A binder for the chi subunit of DNA polymerase III from Gammaproteobacteria faced a mixed chemical problem. The site, made largely of loops, presented aromatic and aliphatic side chains among many acidic ones. Nonpolar surface had to be covered without stranding carboxylates away from water or a polar partner.

The target sequence was: MTQIDFYVLDQGNKREAESFACRLLEKAVQTSEVIYVHTASLLQAQQLDALLWTYREDSFLPHALYDEEKEAAIPIRIGFAAPDTDYLENMATNGLLVNLTTETPAFYRAFPRMMEIVFSDPSMQQLARERYRQYREEGHSINTHKIKAKEA

The starting nanobody was: QVQLQESGGGLVQAGGSLRLSCAASGRDFSFIIMGWFRQAPGKEREFVTAIHWKDGKTNYADSVKGRFTISRDNAKNTAYLQMNSLKPEDTAVYYCAGTRRNARPTRGLPVYWGQGTQVTVSS

All structures were computed, and every verdict on binding came from a predicted interface score, with nothing measured.

In the starting model, binder Ile33, Phe37, Phe47, Ala50 and Thr99 lay over a patch formed by target Trp53, Phe60 and Pro62, while CDR2 approached target Glu68 and Glu69. Each step edited the template, meaning the best binder design so far.

## Step 1: Positions 53 and 105

Trp53 to Tyr in the binder's CDR2, together with Pro105 to Gln in CDR3, gave a far poorer predicted binder. The old tryptophan had only grazed target Glu69, and the proline target Val29 and Glu33, yet the variant could not be placed reliably. Such light contacts did not explain the loss, and neither edit could be blamed alone.

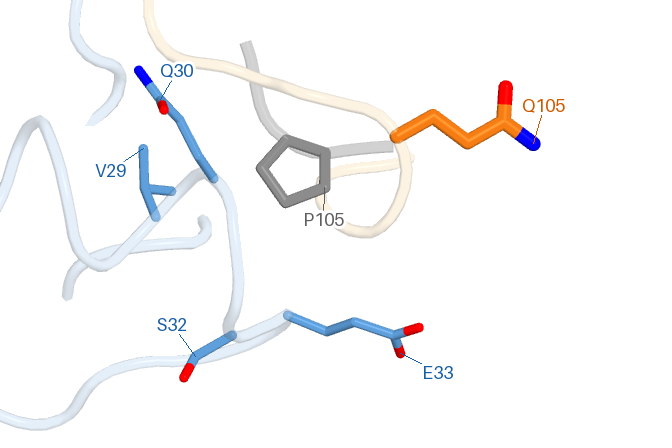
Binder Pro105 to Gln, with the old side chain gray, the new one orange, and target Val29, Gln30, Ser32 and Glu33 blue. Here and below, any dashes link polar atoms that lie close in one sampled model; only those that persist from model to model count as bonds in the text.

## Step 2: Positions 33 and 57

Ile33 to Pro in CDR1 and Lys57 to Tyr in CDR2 were computed to be strongly unfavorable together. Ile33 had rested on target Trp53, Phe60 and Pro62, and Lys57 had formed a salt bridge with target Glu68. No dependable pose remained, possibly because the pair disturbed both nonpolar packing and charge pairing.

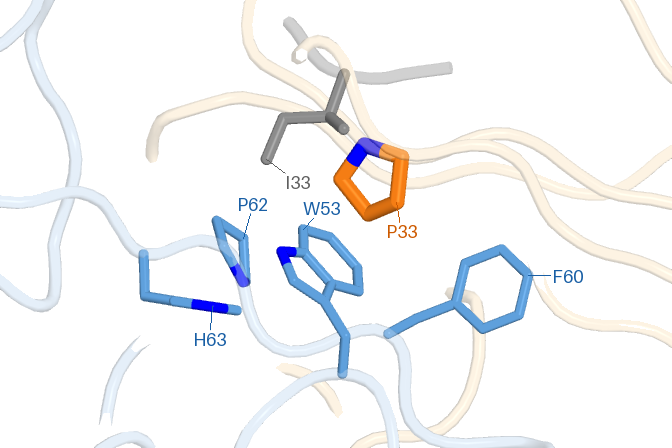
Binder Ile33 to Pro, with target Trp53, Phe60, Pro62 and His63.

## Step 3: Valine at 33

Ile33 to Val alone was far inferior by the score. Valine kept the branched, nonpolar character with one less carbon, but the packing against target Trp53, Phe60 and Pro62 gave way to an uncertain placement. The patch apparently needed the longer side chain's reach.

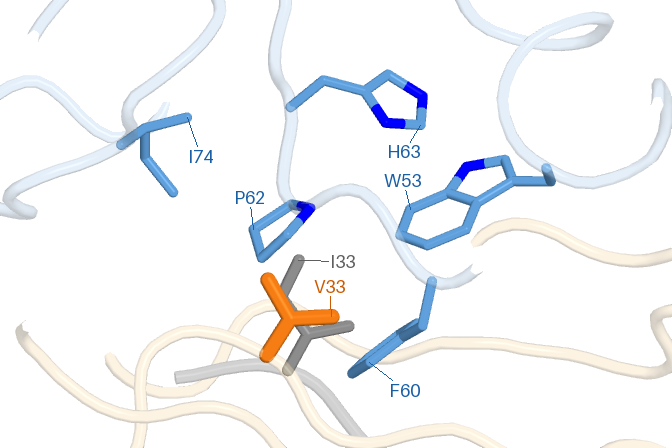
Binder Ile33 to Val, with target Trp53, Phe60, Pro62, His63 and Ile74.

## Step 4: Proline at 59

Asn59 to Pro in CDR2 also made a much poorer predicted binder, leaving the starting design as the template. Asparagine had hydrogen-bonded to target Asp49 and leaned on target Trp53. Proline, which lacks a hydrogen-bond donor and restricts the backbone, may have disrupted both contacts, and the variant found no convincing pose.

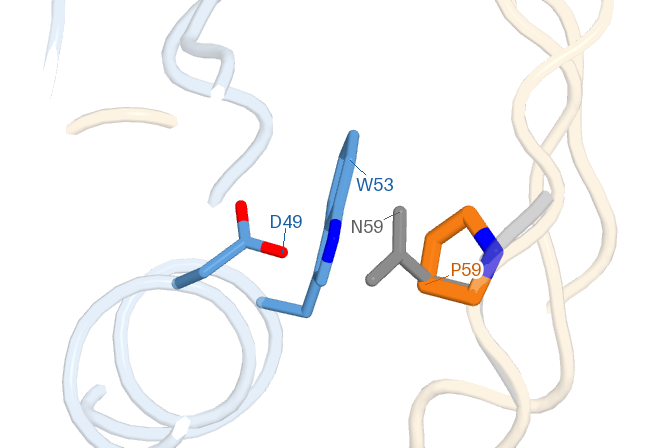
Binder Asn59 to Pro, overlaid on the earlier pose, with target Asp49 and Trp53.

## Step 5: Positions 105 and 108

Pro105 to Gly and Gly108 to Ala, both in CDR3, were far superior by the score and entered the template together. The old residues had brushed target Val29, Glu33 and Glu26. The new ones made no lasting contact, and binder Arg107 lost its packing against target Gln30. The contacts therefore did not explain the gain. Moving the flexible glycine may have let the loop adopt a more suitable shape.

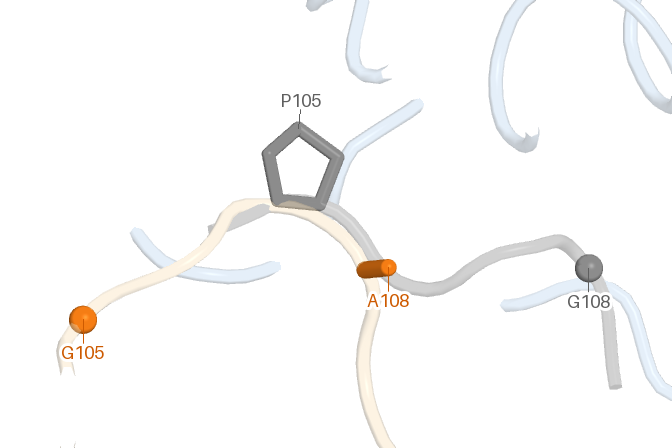
Binder Pro105 to Gly and Gly108 to Ala, with the old binder overlaid on the new pose.

## Step 6: Proline at 103

Ala103 to Pro in CDR3 was computed to be unfavorable and was dropped. Neither residue touched the target consistently, so the contacts offered no reason for the cost.

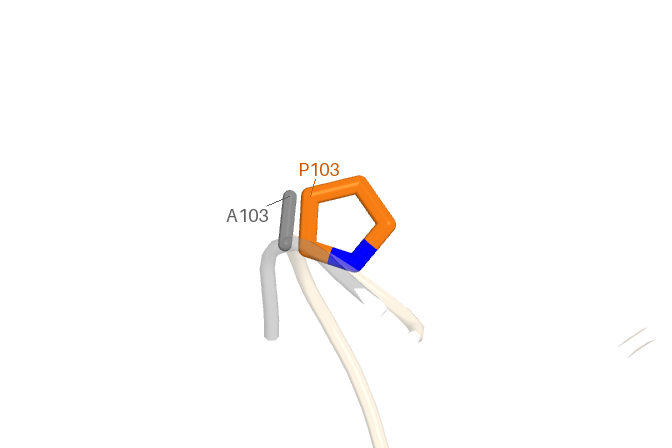
Binder Ala103 to Pro in close-up.

## Step 7: Lysine at 110

Pro110 to Lys in CDR3 gave a better predicted binder, which became the template. Neither residue held a steady target contact, but the pose shifted. Binder Ile32 left target Glu71 for Pro62 and Ala73, binder Ala50 reached target Phe60, and binder His52 lost its packing on target Ala64 and Glu69. Releasing the proline's constraint may have improved the seating, and a positive charge may also have suited the acidic site.

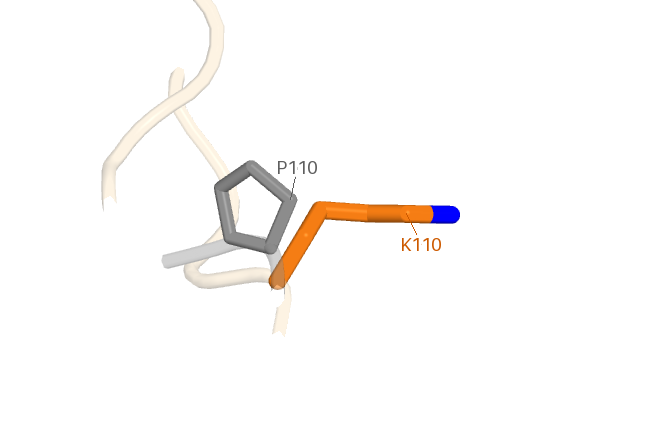
Binder Pro110 to Lys, with the old binder overlaid on the new pose.

## Step 8: Positions 59 and 109

Combining Asn59 to Gln in CDR2 with Leu109 to Pro in CDR3 was far inferior by the score. In the template, Asn59 lay against target Trp53, while Leu109 covered target Val29 and Pro62 and made a backbone hydrogen bond to target Gln30. The variant had no trustworthy pose. Proline could have spoiled that backbone geometry, although the longer glutamine might also have contributed.

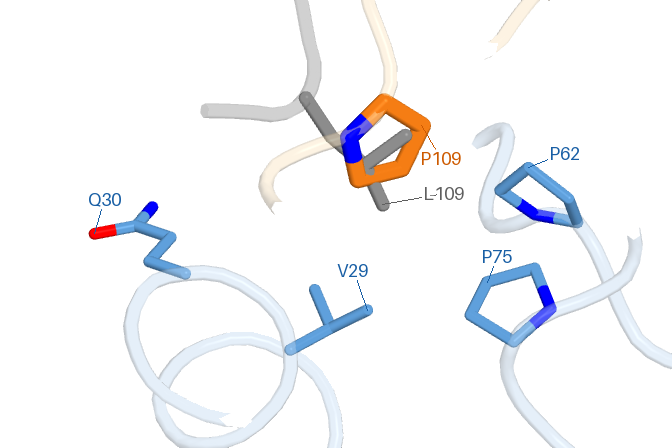
Binder Leu109 to Pro, with target Val29, Gln30, Pro62 and Pro75.

## Step 9: Threonine at 33

Ile33 to Thr in CDR1 was computed to be highly unfavorable. The pose moved, and threonine kept contact with target Phe60 but lost target Trp53 and Pro62. Binder Asp55 moved clear of the like charges on target Glu69 and Glu71, but any relief was insufficient. A short, polar side chain seemed ill suited to the nonpolar patch.

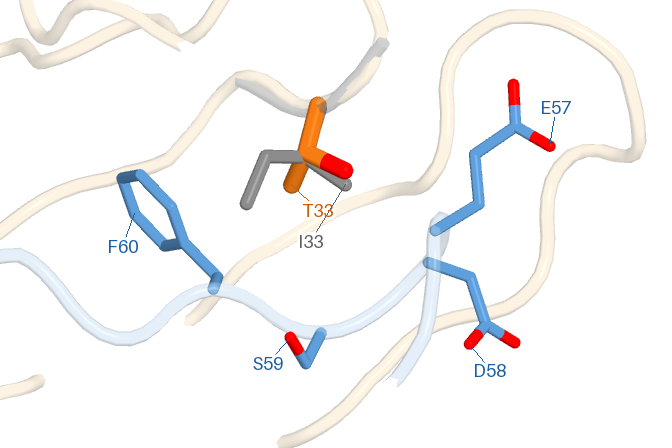
Binder Ile33 to Thr, with the old binder overlaid on the new pose, beside target Glu57, Asp58, Ser59 and Phe60.

## Step 10: Proline at 103 revisited

Ala103 to Pro, now on the template carrying Lys110, was about neutral by the score and was not kept. Again, neither residue engaged the target steadily. The contrast with step 6 suggested that the edit's cost depended on the rest of the loop.

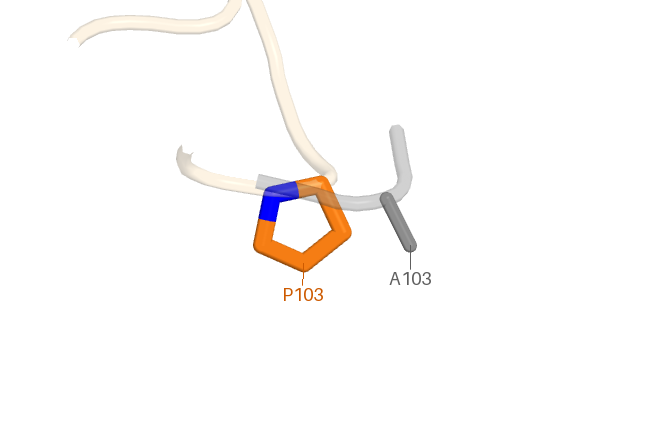
Binder Ala103 to Pro in close-up.

## Step 11: Threonine at 102

Asn102 to Thr in CDR3 left predicted binding essentially unchanged, and the template stayed. One small polar residue replaced another, and neither had a persistent partner on the target.

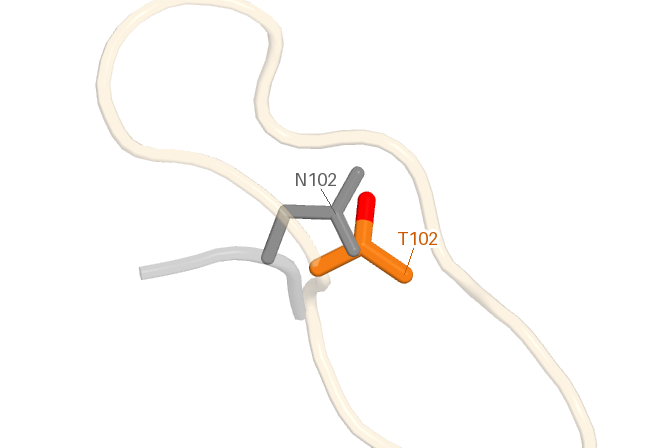
Binder Asn102 to Thr in close-up.

## Step 12: Positions 57 and 109

Lys57 to Arg in CDR2 with Leu109 to Tyr in CDR3 produced a far poorer predicted binder. The salt bridge from position 57 moved from target Asp67, its partner in this template, to Glu68. Tyrosine kept target Val29 and Pro62 and added Leu61, but lost the backbone hydrogen bond to Gln30. Binder Thr99 traded its hydrogen bond to the backbone of target Phe60 for simple packing and lost target Pro62. The larger ring may have displaced CDR3, though the two edits were not separated.

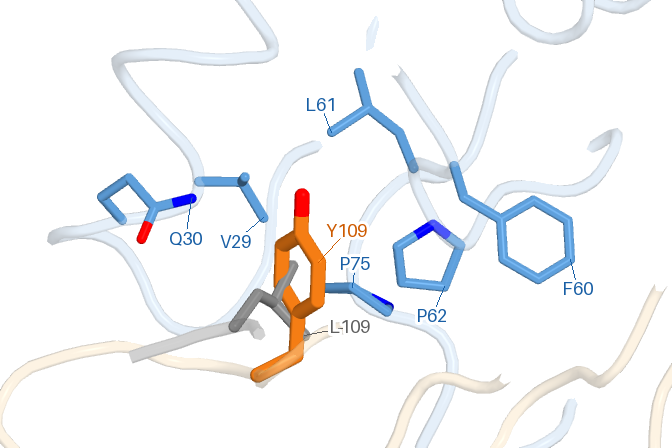
Binder Leu109 to Tyr, with target Val29, Gln30, Phe60, Leu61 and Pro62.

## Step 13: Positions 107 and 109

Arg107 to Gly and Leu109 to Glu in CDR3 were jointly inferior by the score. Arginine's salt bridge with target Glu33 gave way to glancing contacts, and glutamate retained none of leucine's hold on target Val29, Gln30 and Pro62. Binder Ala108 newly reached target Pro62, while binder Ile32 lost target Ala73. Lost packing and a more negative loop beside an acidic surface were both plausible causes.

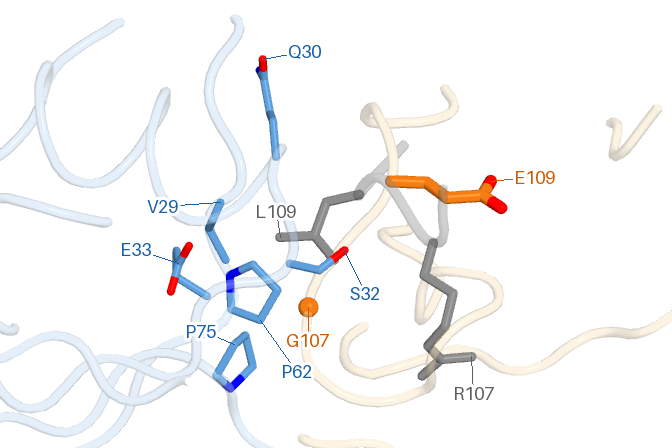
Binder Arg107 to Gly and Leu109 to Glu, with target Val29, Gln30, Glu33 and Pro62.

## Step 14: Aspartate at 111

Val111 to Asp in CDR3 was computed to be strongly unfavorable. Both side chains sat against target Phe60, so the contact survived while its chemistry changed. A carboxylate beside a phenyl ring probably gave up hydration with no compensating partner.

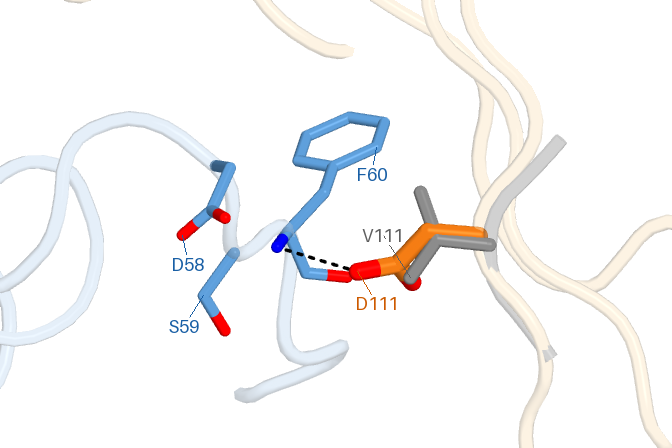
Binder Val111 to Asp, with target Asp58, Ser59 and Phe60.

## Step 15: Leucine at 33

Ile33 to Leu in CDR1 gave a comparable predicted binder and was not adopted. Leucine preserved the packing on target Trp53, Phe60 and Pro62, although binder Leu109 lost target Pro62. Taken with valine and threonine, this suggested that nonpolar size mattered more than the position of the branch.

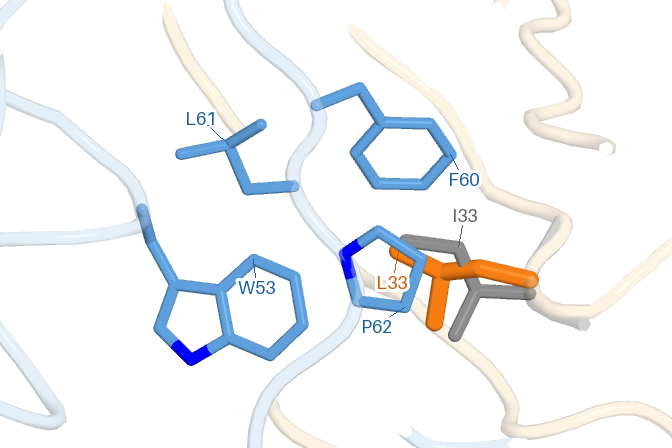
Binder Ile33 to Leu, with target Trp53, Phe60, Leu61 and Pro62.

## What the predictions favored

The best design was the template from step 7, carrying Pro105 to Gly, Gly108 to Ala and Pro110 to Lys. It was a far better predicted binder than the start, with a confidently modelled interface.

Its sequence was: QVQLQESGGGLVQAGGSLRLSCAASGRDFSFIIMGWFRQAPGKEREFVTAIHWKDGKTNYADSVKGRFTISRDNAKNTAYLQMNSLKPEDTAVYYCAGTRRNARGTRALKVYWGQGTQVTVSS

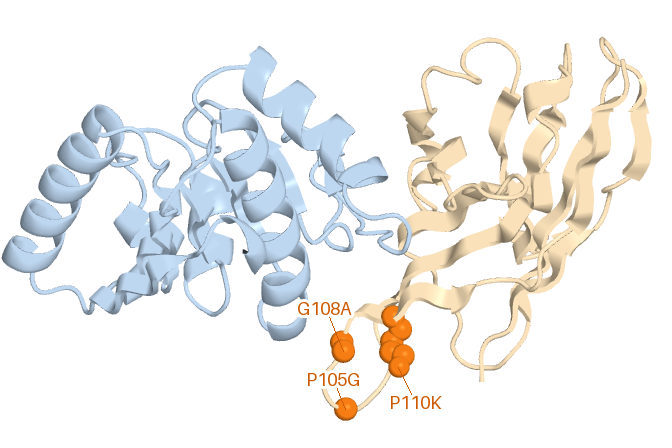
The final complex, with the target pale blue, the binder pale orange, and the side chains that differ from the start as orange spheres.

The predictions favored a nonpolar cover for target Trp53, Phe60 and Pro62. Single edits supported isoleucine or leucine at binder position 33, valine over aspartate at 111, and asparagine over proline at 59. Binder Ile32, Phe37, Phe47, Ala50, Ala97 and Thr99 added to the cover but were never varied. Around it, the favored design kept Leu109 with its backbone hydrogen bond, and Lys57 and Arg107 paired with target Asp67 and Glu33, although these binder positions were tested only in paired edits.

The computed gains came from CDR3 positions without steady target contacts, and both improving steps removed a proline, which suggested that loop conformation mattered. The predictions argued against shorter or polar residues at binder position 33, a carboxylate against target Phe60, and proline at the contacting positions where it was tried.